# Fitting a minibinder to a CvfA/B/C family protein

A tryptophan on a β-strand, with a tyrosine and a leucine on a nearby helix, marked the binding site on this CvfA/B/C family virulence factor from *Cocleimonas*. The structures and outcomes described here are model predictions, untested by experiment.

Target sequence, possibly a single domain: MPKIVIIYWRDIPSQVTVQEGRKRAKKLLPARFQEAIDRAAMRAKKIDSDAYLEDWKRTNTKQEGDINELVESVANQIEAEFTDEKLDSIVRNKGLLPENTDQANPGGDA

Starting binder, 63 residues: NEEEEDWENLTLEDLVLDLFEDIFEEEPSGSYGYHPPFMRRMDLRLIRKLRRRREERLKEEEN

A model of the two together, with the target as the first chain:
């Protein structure tokens, strides 16, 4: 069963990867996502390389389907959900969705 | 075929390194045309740091 891996900095997604057996498809999300991560890291004062790197996380899910179609479908869903307005809101909140604001101290809740 | 199975053993840092290599090896003026100022300023430092950590992990596994 294909594995879907999404890589985030805090709550901002950056890349989608789908793998099944020996096959892997990946897609870097559009530049506005990397720009948002950069802005969020500066607002959170996570500008030291160790501090910045510790806030990366991933999710893993499984879903049946062709991996090339899955990676495009998941990326399209993320692009549709994360409008420029939503990204700007998350950036202003230091890279965190409102429900995760109490987790601004990285690694403290792990 | 062993390279495909290696992704299941990749750490989060290995995945982030792959991501940074894709971003920075696209070159700043690639199809996206944009690189975030913070990541551009730190791009080689981040890549070198992650590569060094990966090497240290592999050496520890051999011991």
């Amino acid at each position: 069963m294909p594995k879907i891996v999404i890589i985030y900095w805090r709550d901002i997604p950056s890349q989608v990867t789908v793998q099944e057996g020996r096959k892997r498809a990946k897609k870097l999300l559009p530049a506005r996502f990397q720009e948002a991560i950069d802005r969020a890291a500066m607002r959170a004062k996570k500008i030291d390389s160790d501090a910045y790197l510790e806030d990366w996380k991933r999710t893993n899910t499984k879903q049946e389907g062709d991996i090339n179609e899955l990676v495009e479908s998941v990326a399209n869903q993320i692009e549709a959900e994360f409008t420029d307005e939503k990204l700007d809101s998350i950036v202003r909140n230091k890279g965190l969705l409102p429900e995760n604001t109490d987790q601004a101290n990285p690694g403290g809740d792990a | 075929n062993e390279e495909e199975e290696d992704w299941e053993n990749l750490t989060l840092e290995d995945l982030v390194l792959d991501l940074f290599e894709d971003i920075f090896e696209e070159e700043p003026s690639g199809s996206y045309g944009y690189h975030p100022p913070f990541m551009r300023r730190m791009d080689l430092r981040l890549i070198r740091k992650l590569r060094r950590r990966r090497e240290e992990r592999l050496k520890e596994e051999e011991n």

The binder's first helix lay across the target's strands, with Val16, Leu19 and Phe20 against target Trp56. A loop led to the second helix, whose Leu46 met target Ser49, Tyr52 and Leu53. Each variant was compared with the baseline, the best design up to that point.

## The N-terminal tail and the connecting loop

Swapping binder glutamate 4 to lysine and tryptophan 7 to proline was predicted to be neutral. Glu4 had only grazed target Arg22, but Trp7 had rested against target Lys3, Val5 and Gln19, hydrogen-bonding to the last. Neither replacement kept a lasting contact, which suggested that the tail contributed little.

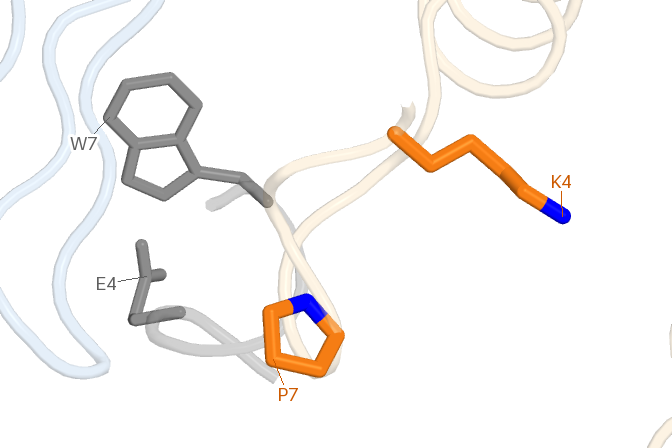
Tryptophan 7 to proline and glutamate 4 to lysine, with old side chains gray and new ones orange; target residues, blue in other close-ups, are too distant to appear. Only one of the repeated predictions is pictured each time, with dashes for its possible hydrogen bonds; some don't hold up in repeat predictions, and the text doesn't count them.

With glutamate 26 to alanine and proline 36 to serine, predicted affinity rose. Ala26 brushed target Leu28, while Ser36 replaced proline's contact with target Asp38 by a backbone hydrogen bond. Unlike proline, serine has a backbone NH to offer a carboxylate, though neither swap was tried alone. Both entered the baseline.

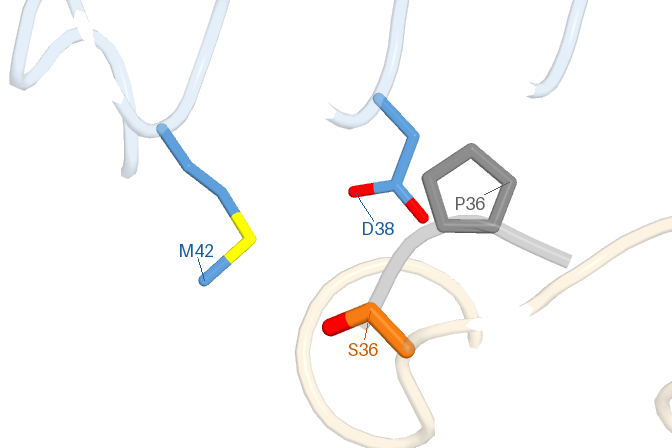
Proline 36 to serine, with target Asp38 and Met42.

The next variant combined glutamate 3 to leucine, isoleucine 23 to leucine, serine 36 to threonine and lysine 49 to arginine, and ranked lower. Position 3 stayed unengaged, and Thr36 still hydrogen-bonded to target Asp38. Leu23 kept target Leu28 but lost Gln34, and Arg49 kept the salt bridge to target Asp50 but lost the hydrogen bond to Ser49. These small losses may have added up.

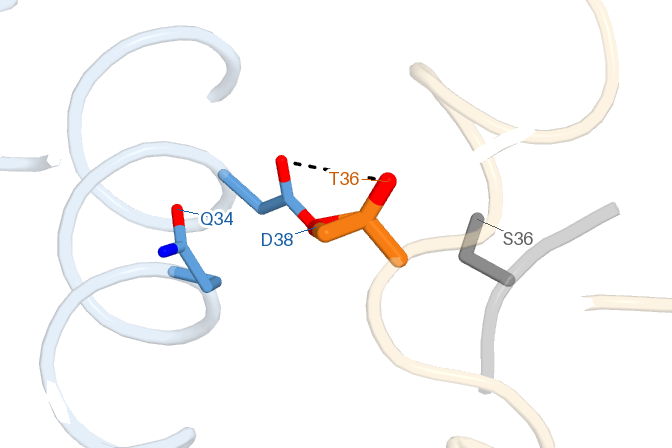
Serine 36 to threonine, with target Gln34 and Asp38.

## The first helix and its surroundings

Valine 16 to isoleucine left predicted affinity essentially unchanged. Both branched side chains leaned against target Trp56, so the extra methyl group seemed to fit without adding much. The baseline kept valine.

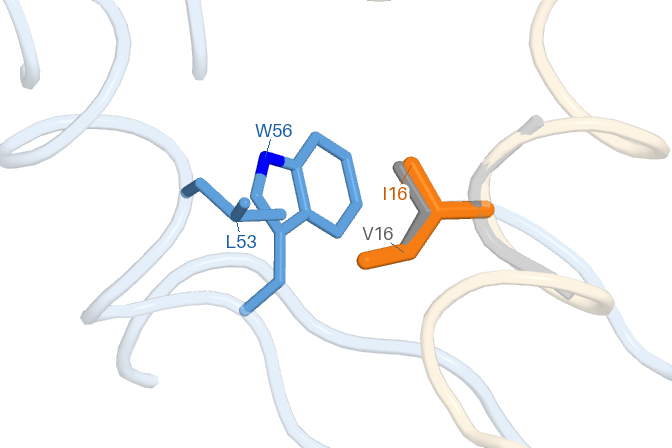
Valine 16 to isoleucine, with target Leu53 and Trp56.

Glutamate 8 to glycine together with glutamate 13 to phenylalanine was predicted to be deleterious. Glu8 had had no regular partner, whereas Glu13 had lain against target Leu53. The variant could not be placed reliably on the target, so its contacts offered no explanation.

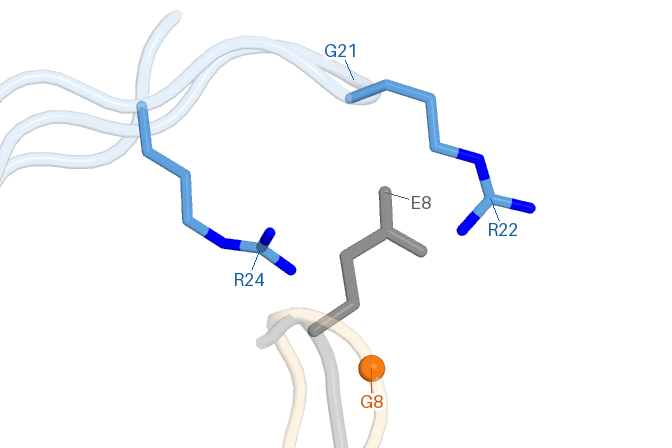
Glutamate 8 to glycine, with target Gly21, Arg22 and Arg24.

A variant carrying leucine 10 to aspartate and glycine 33 to serine ranked level with the baseline. Where leucine had made only glancing contacts, Asp10 formed a salt bridge with target Arg24 and a backbone hydrogen bond with Arg58. Ser33 just reached target Glu35. Losses elsewhere, including the bond from binder Ser36 to target Asp38, may have cancelled the gains.

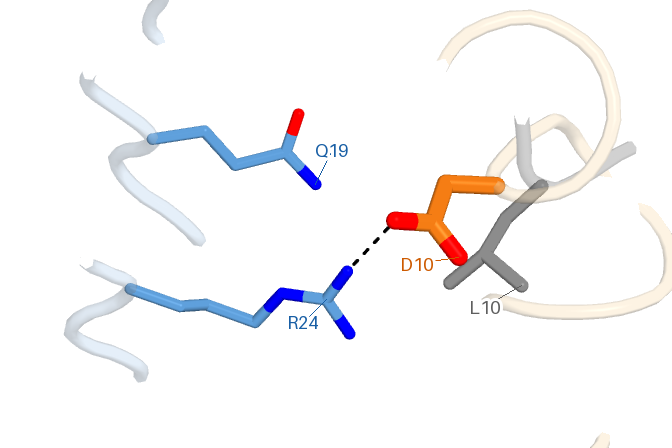
Leucine 10 to aspartate, with target Gln19 and Arg24.

Predicted affinity fell with aspartate 22 to glutamate and leucine 46 to histidine. The longer Glu22 lay against target Leu28, giving up aspartate's hydrogen bond to target Gln15 and salt bridge to Lys26. The more polar His46 lost leucine's hold on target Tyr52 and Leu53. Either loss could have been responsible.

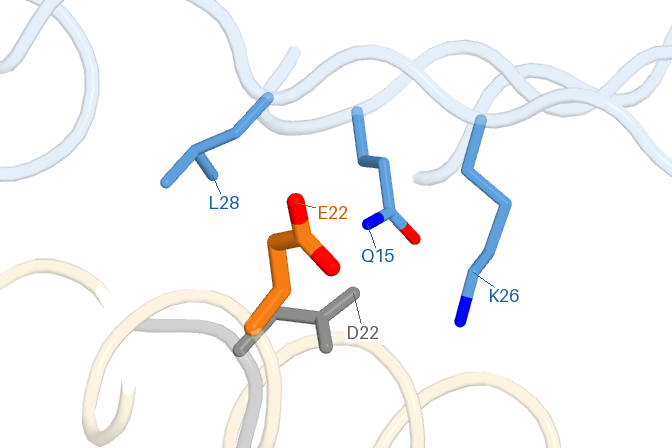
Aspartate 22 to glutamate, with target Gln15, Lys26 and Leu28.

Aspartate 22 to proline, paired with methionine 39 to isoleucine, ranked far worse, and no dependable complex emerged. Proline could not supply aspartate's polar bonds and tends to disrupt helices. The branched isoleucine might also have fitted poorly where flexible methionine had met target Asp38, Met42 and Tyr52.

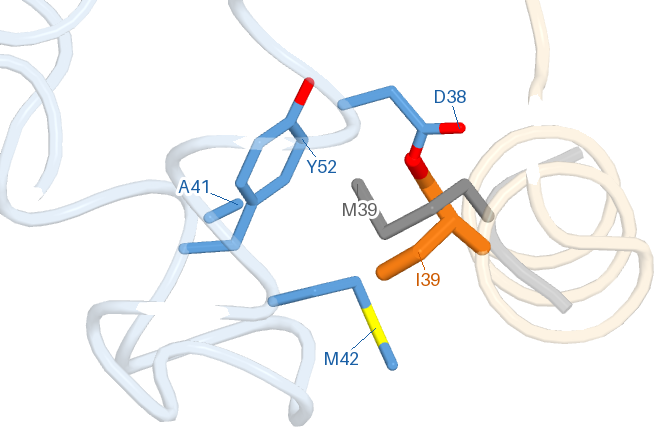
Methionine 39 to isoleucine, with target Asp38, Ala41, Met42 and Tyr52.

On its own, glutamate 8 to valine was predicted to be neutral. Valine made only a faint contact with target Lys3, consistent with a position outside the main interface, and was not retained.

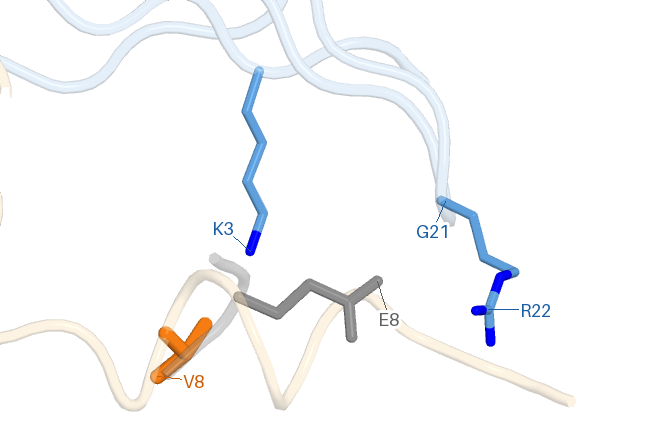
Glutamate 8 to valine, with target Lys3, Gly21 and Arg22.

## The second helix and the loop before it

Glutamate 3 to arginine and arginine 53 to asparagine made no clear difference to predicted affinity. Position 3 again found no partner, and Asn53 lost arginine's salt bridge to target Asp50. That bridge appeared dispensable, perhaps because binder Lys49 paired with the same aspartate.

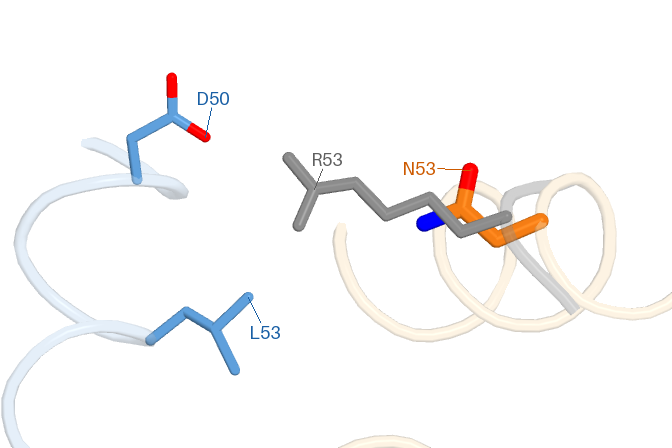
Arginine 53 to asparagine, with target Asp50 and Leu53.

The single swap of aspartate 43 to glycine ranked higher and was carried forward. The aspartate had only skimmed target Tyr52, and in several earlier variants it had approached the like-charged target Asp38. Glycine had no stable contact of its own, but binder Leu46 regained contact with target Ser49. Removing a poorly placed negative charge plausibly outweighed the few contacts lost elsewhere.

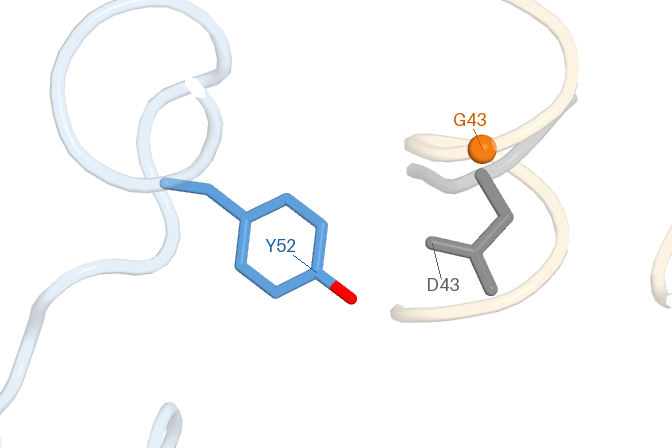
Aspartate 43 to glycine, with target Tyr52.

Changing binder methionine 42 to tyrosine lowered predicted affinity. Methionine had nestled among target Ile47, Ser49 and Tyr52, whereas tyrosine kept only a marginal contact with Ile47. A rigid ring probably could not follow this surface as a slender, flexible chain did.

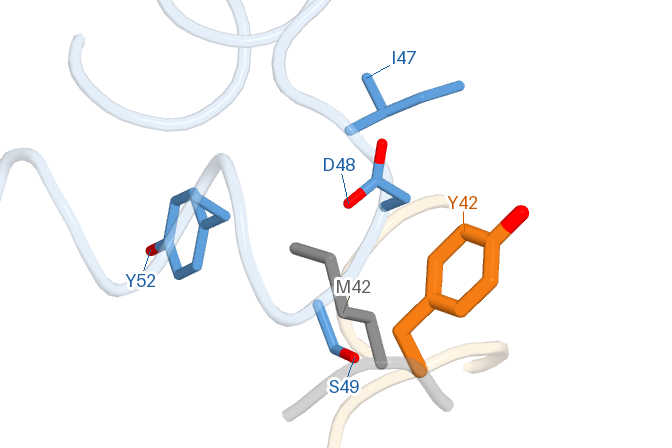
Methionine 42 to tyrosine, with target Ile47, Asp48, Ser49 and Tyr52.

Tyrosine 32 to isoleucine with lysine 59 to arginine ranked about the same as the baseline. Isoleucine covered target Leu28 as tyrosine had, and position 59 remained away from the interface. Neither swap was kept.

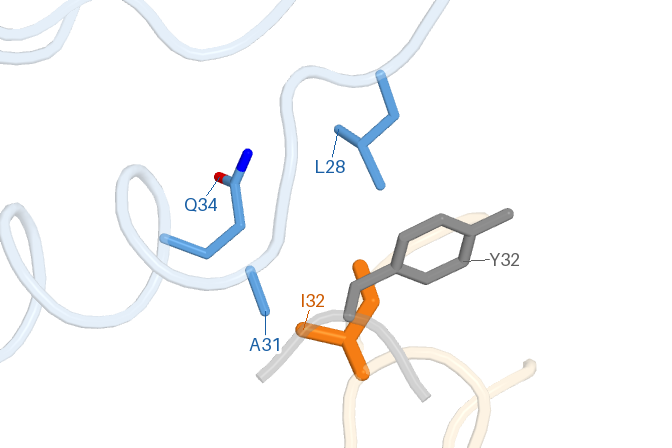
Tyrosine 32 to isoleucine, with target Leu28, Ala31 and Gln34.

## The strand face and the neighbouring helices

Leucine 15 to aspartate, valine 16 to isoleucine, leucine 19 to threonine and phenylalanine 20 to leucine were together predicted to be beneficial. Asp15 turned a nonpolar contact with target Arg58 into a salt bridge and also touched Ile7. Thr19 hydrogen-bonded to target Gln15, which leucine had merely touched, while meeting Ile7 and Trp56. Ile16 reached target Leu53 as well as Trp56, and Leu20 kept Trp56 but lost Tyr52.

The helix thus seemed to match polar partners better while still covering the tryptophan. No single swap could be credited, and Ile16 alone had been neutral. All four joined the baseline.

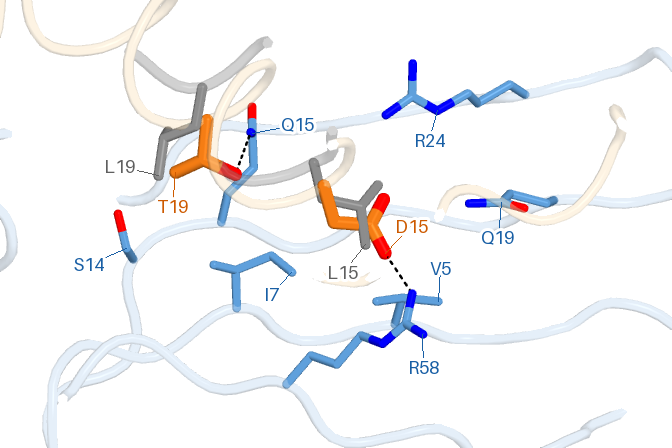
Leucine 19 to threonine and leucine 15 to aspartate, with target residues including Ile7, Gln15, Arg24 and Arg58.

With glutamate 8 to phenylalanine, leucine 20 to alanine, isoleucine 23 to valine and methionine 42 to glutamate, predicted affinity fell sharply. The binding arrangement became too uncertain to read. Binder Leu20 and Ile23 had both covered target Trp56, so shortening them probably left a gap, while Glu42 put a charge where methionine had met target Ser49 and Tyr52.

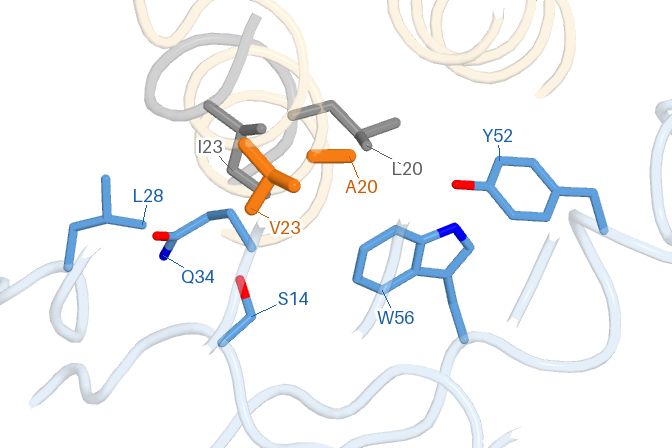
Isoleucine 23 to valine and leucine 20 to alanine, with target Ser14, Leu28, Gln34, Tyr52 and Trp56.

Proline 28 to arginine and phenylalanine 38 to arginine produced a variant that ranked better and became the baseline. Arg28 had no consistent partner, and Arg38 only grazed target Ile47, against which phenylalanine had rested. These direct contacts did not explain the gain. The loop may have settled differently, since binder Tyr32 gained contacts with target Leu28 and Pro30 and a hydrogen bond to the backbone of Leu29.

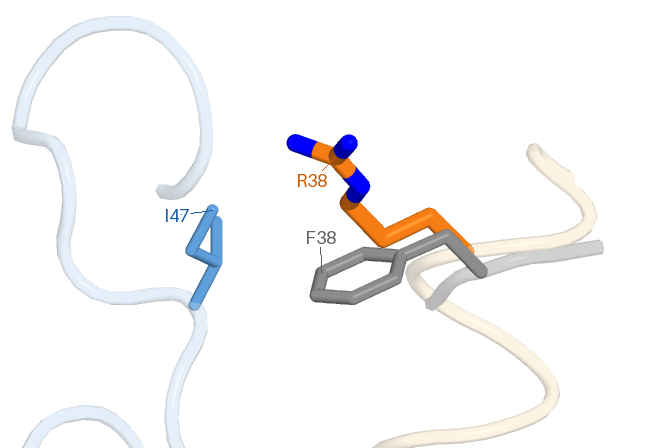
Phenylalanine 38 to arginine, with target Ile47.

Leucine 46 to glutamate, alone, was predicted to be strongly deleterious. Leucine's contacts with target Ser49, Tyr52 and Leu53 vanished, and the binder shifted on the target. As histidine had also disengaged here, this patch appeared to need a nonpolar side chain.

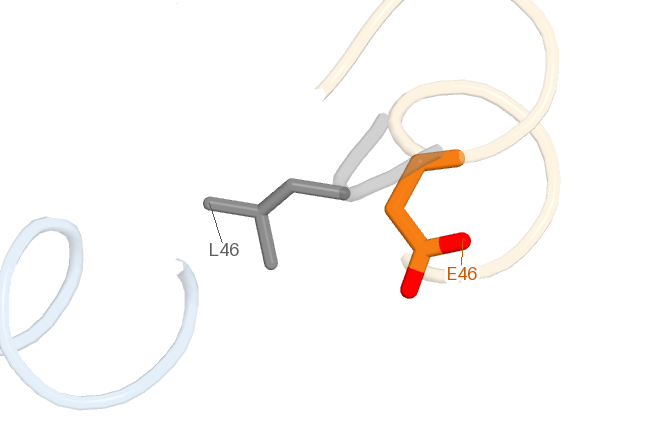
Leucine 46 to glutamate, with no target residue near enough to be drawn.

A variant with leucine 12 to phenylalanine, aspartate 15 to phenylalanine, methionine 39 to lysine and arginine 45 to glutamate ranked far lower. Phe12 added contact with target Trp56, and Phe15 spread over target Val5, Ile7 and Thr17, but the salt bridges from position 15 to target Arg24 and Arg58 disappeared. Lys39 lost target Met42 and Tyr52, and Glu45 scarcely reached target Ser49. The added aromatic surface apparently could not make up for these losses.

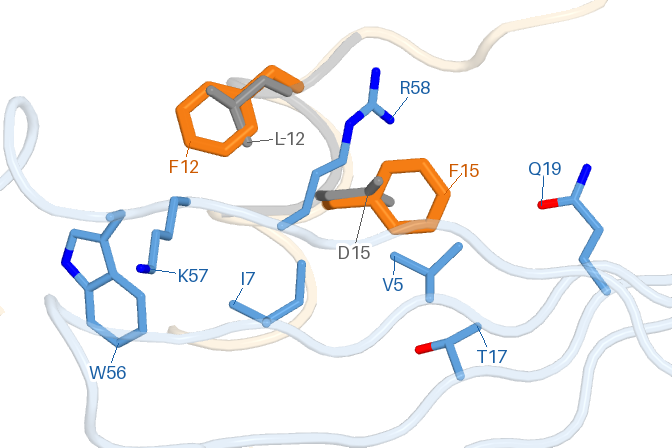
Aspartate 15 to phenylalanine and leucine 12 to phenylalanine, with target residues including Val5, Ile7, Trp56 and Arg58.

## What the target asks of a binder

The best design carried Asp15, Ile16, Thr19, Leu20, Ala26, Arg28, Ser36, Arg38 and Gly43 as its changes. It ranked far above the start, with a confidently predicted interface.

Final sequence: NEEEEDWENLTLEDDILDTLEDIFEAERSGSYGYHSPRMRRMGLRLIRKLRRRREERLKEEEN

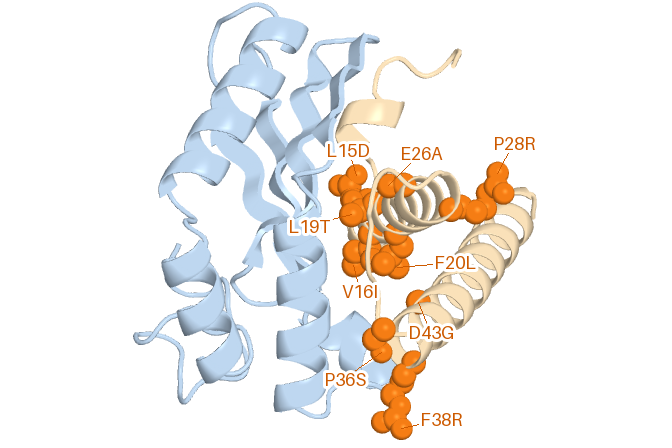
The final complex, with the target pale blue, the binder pale orange and side chains that differ from the start as orange spheres.

The predictions favored a nonpolar core over target Trp56, Tyr52 and Leu53. Medium-sized aliphatic residues at binder positions 16 and 20 covered the tryptophan, with Ile23 alongside at target Leu28. Leu46 had the clearest individual support, and flexible methionines at binder positions 39 and 42 completed the cover of target Tyr52.

Around this core, the favored designs matched the target's polar groups, although these residues were never changed singly. Binder Asp15, Asp18 and Asp22 faced the basic patch of target Arg24, Lys26 and Arg58. Binder Thr19 hydrogen-bonded to target Gln15, and binder Lys49 paired with target Asp50.

The predictions argued against a polar or charged residue at binder position 46, a bulky ring at 42 and an acid at 43. Less certainly, they disfavored shortening positions 20 and 23 or replacing the aspartates at 15 and 22. New contacts from the N-terminal tail brought no clear predicted benefit.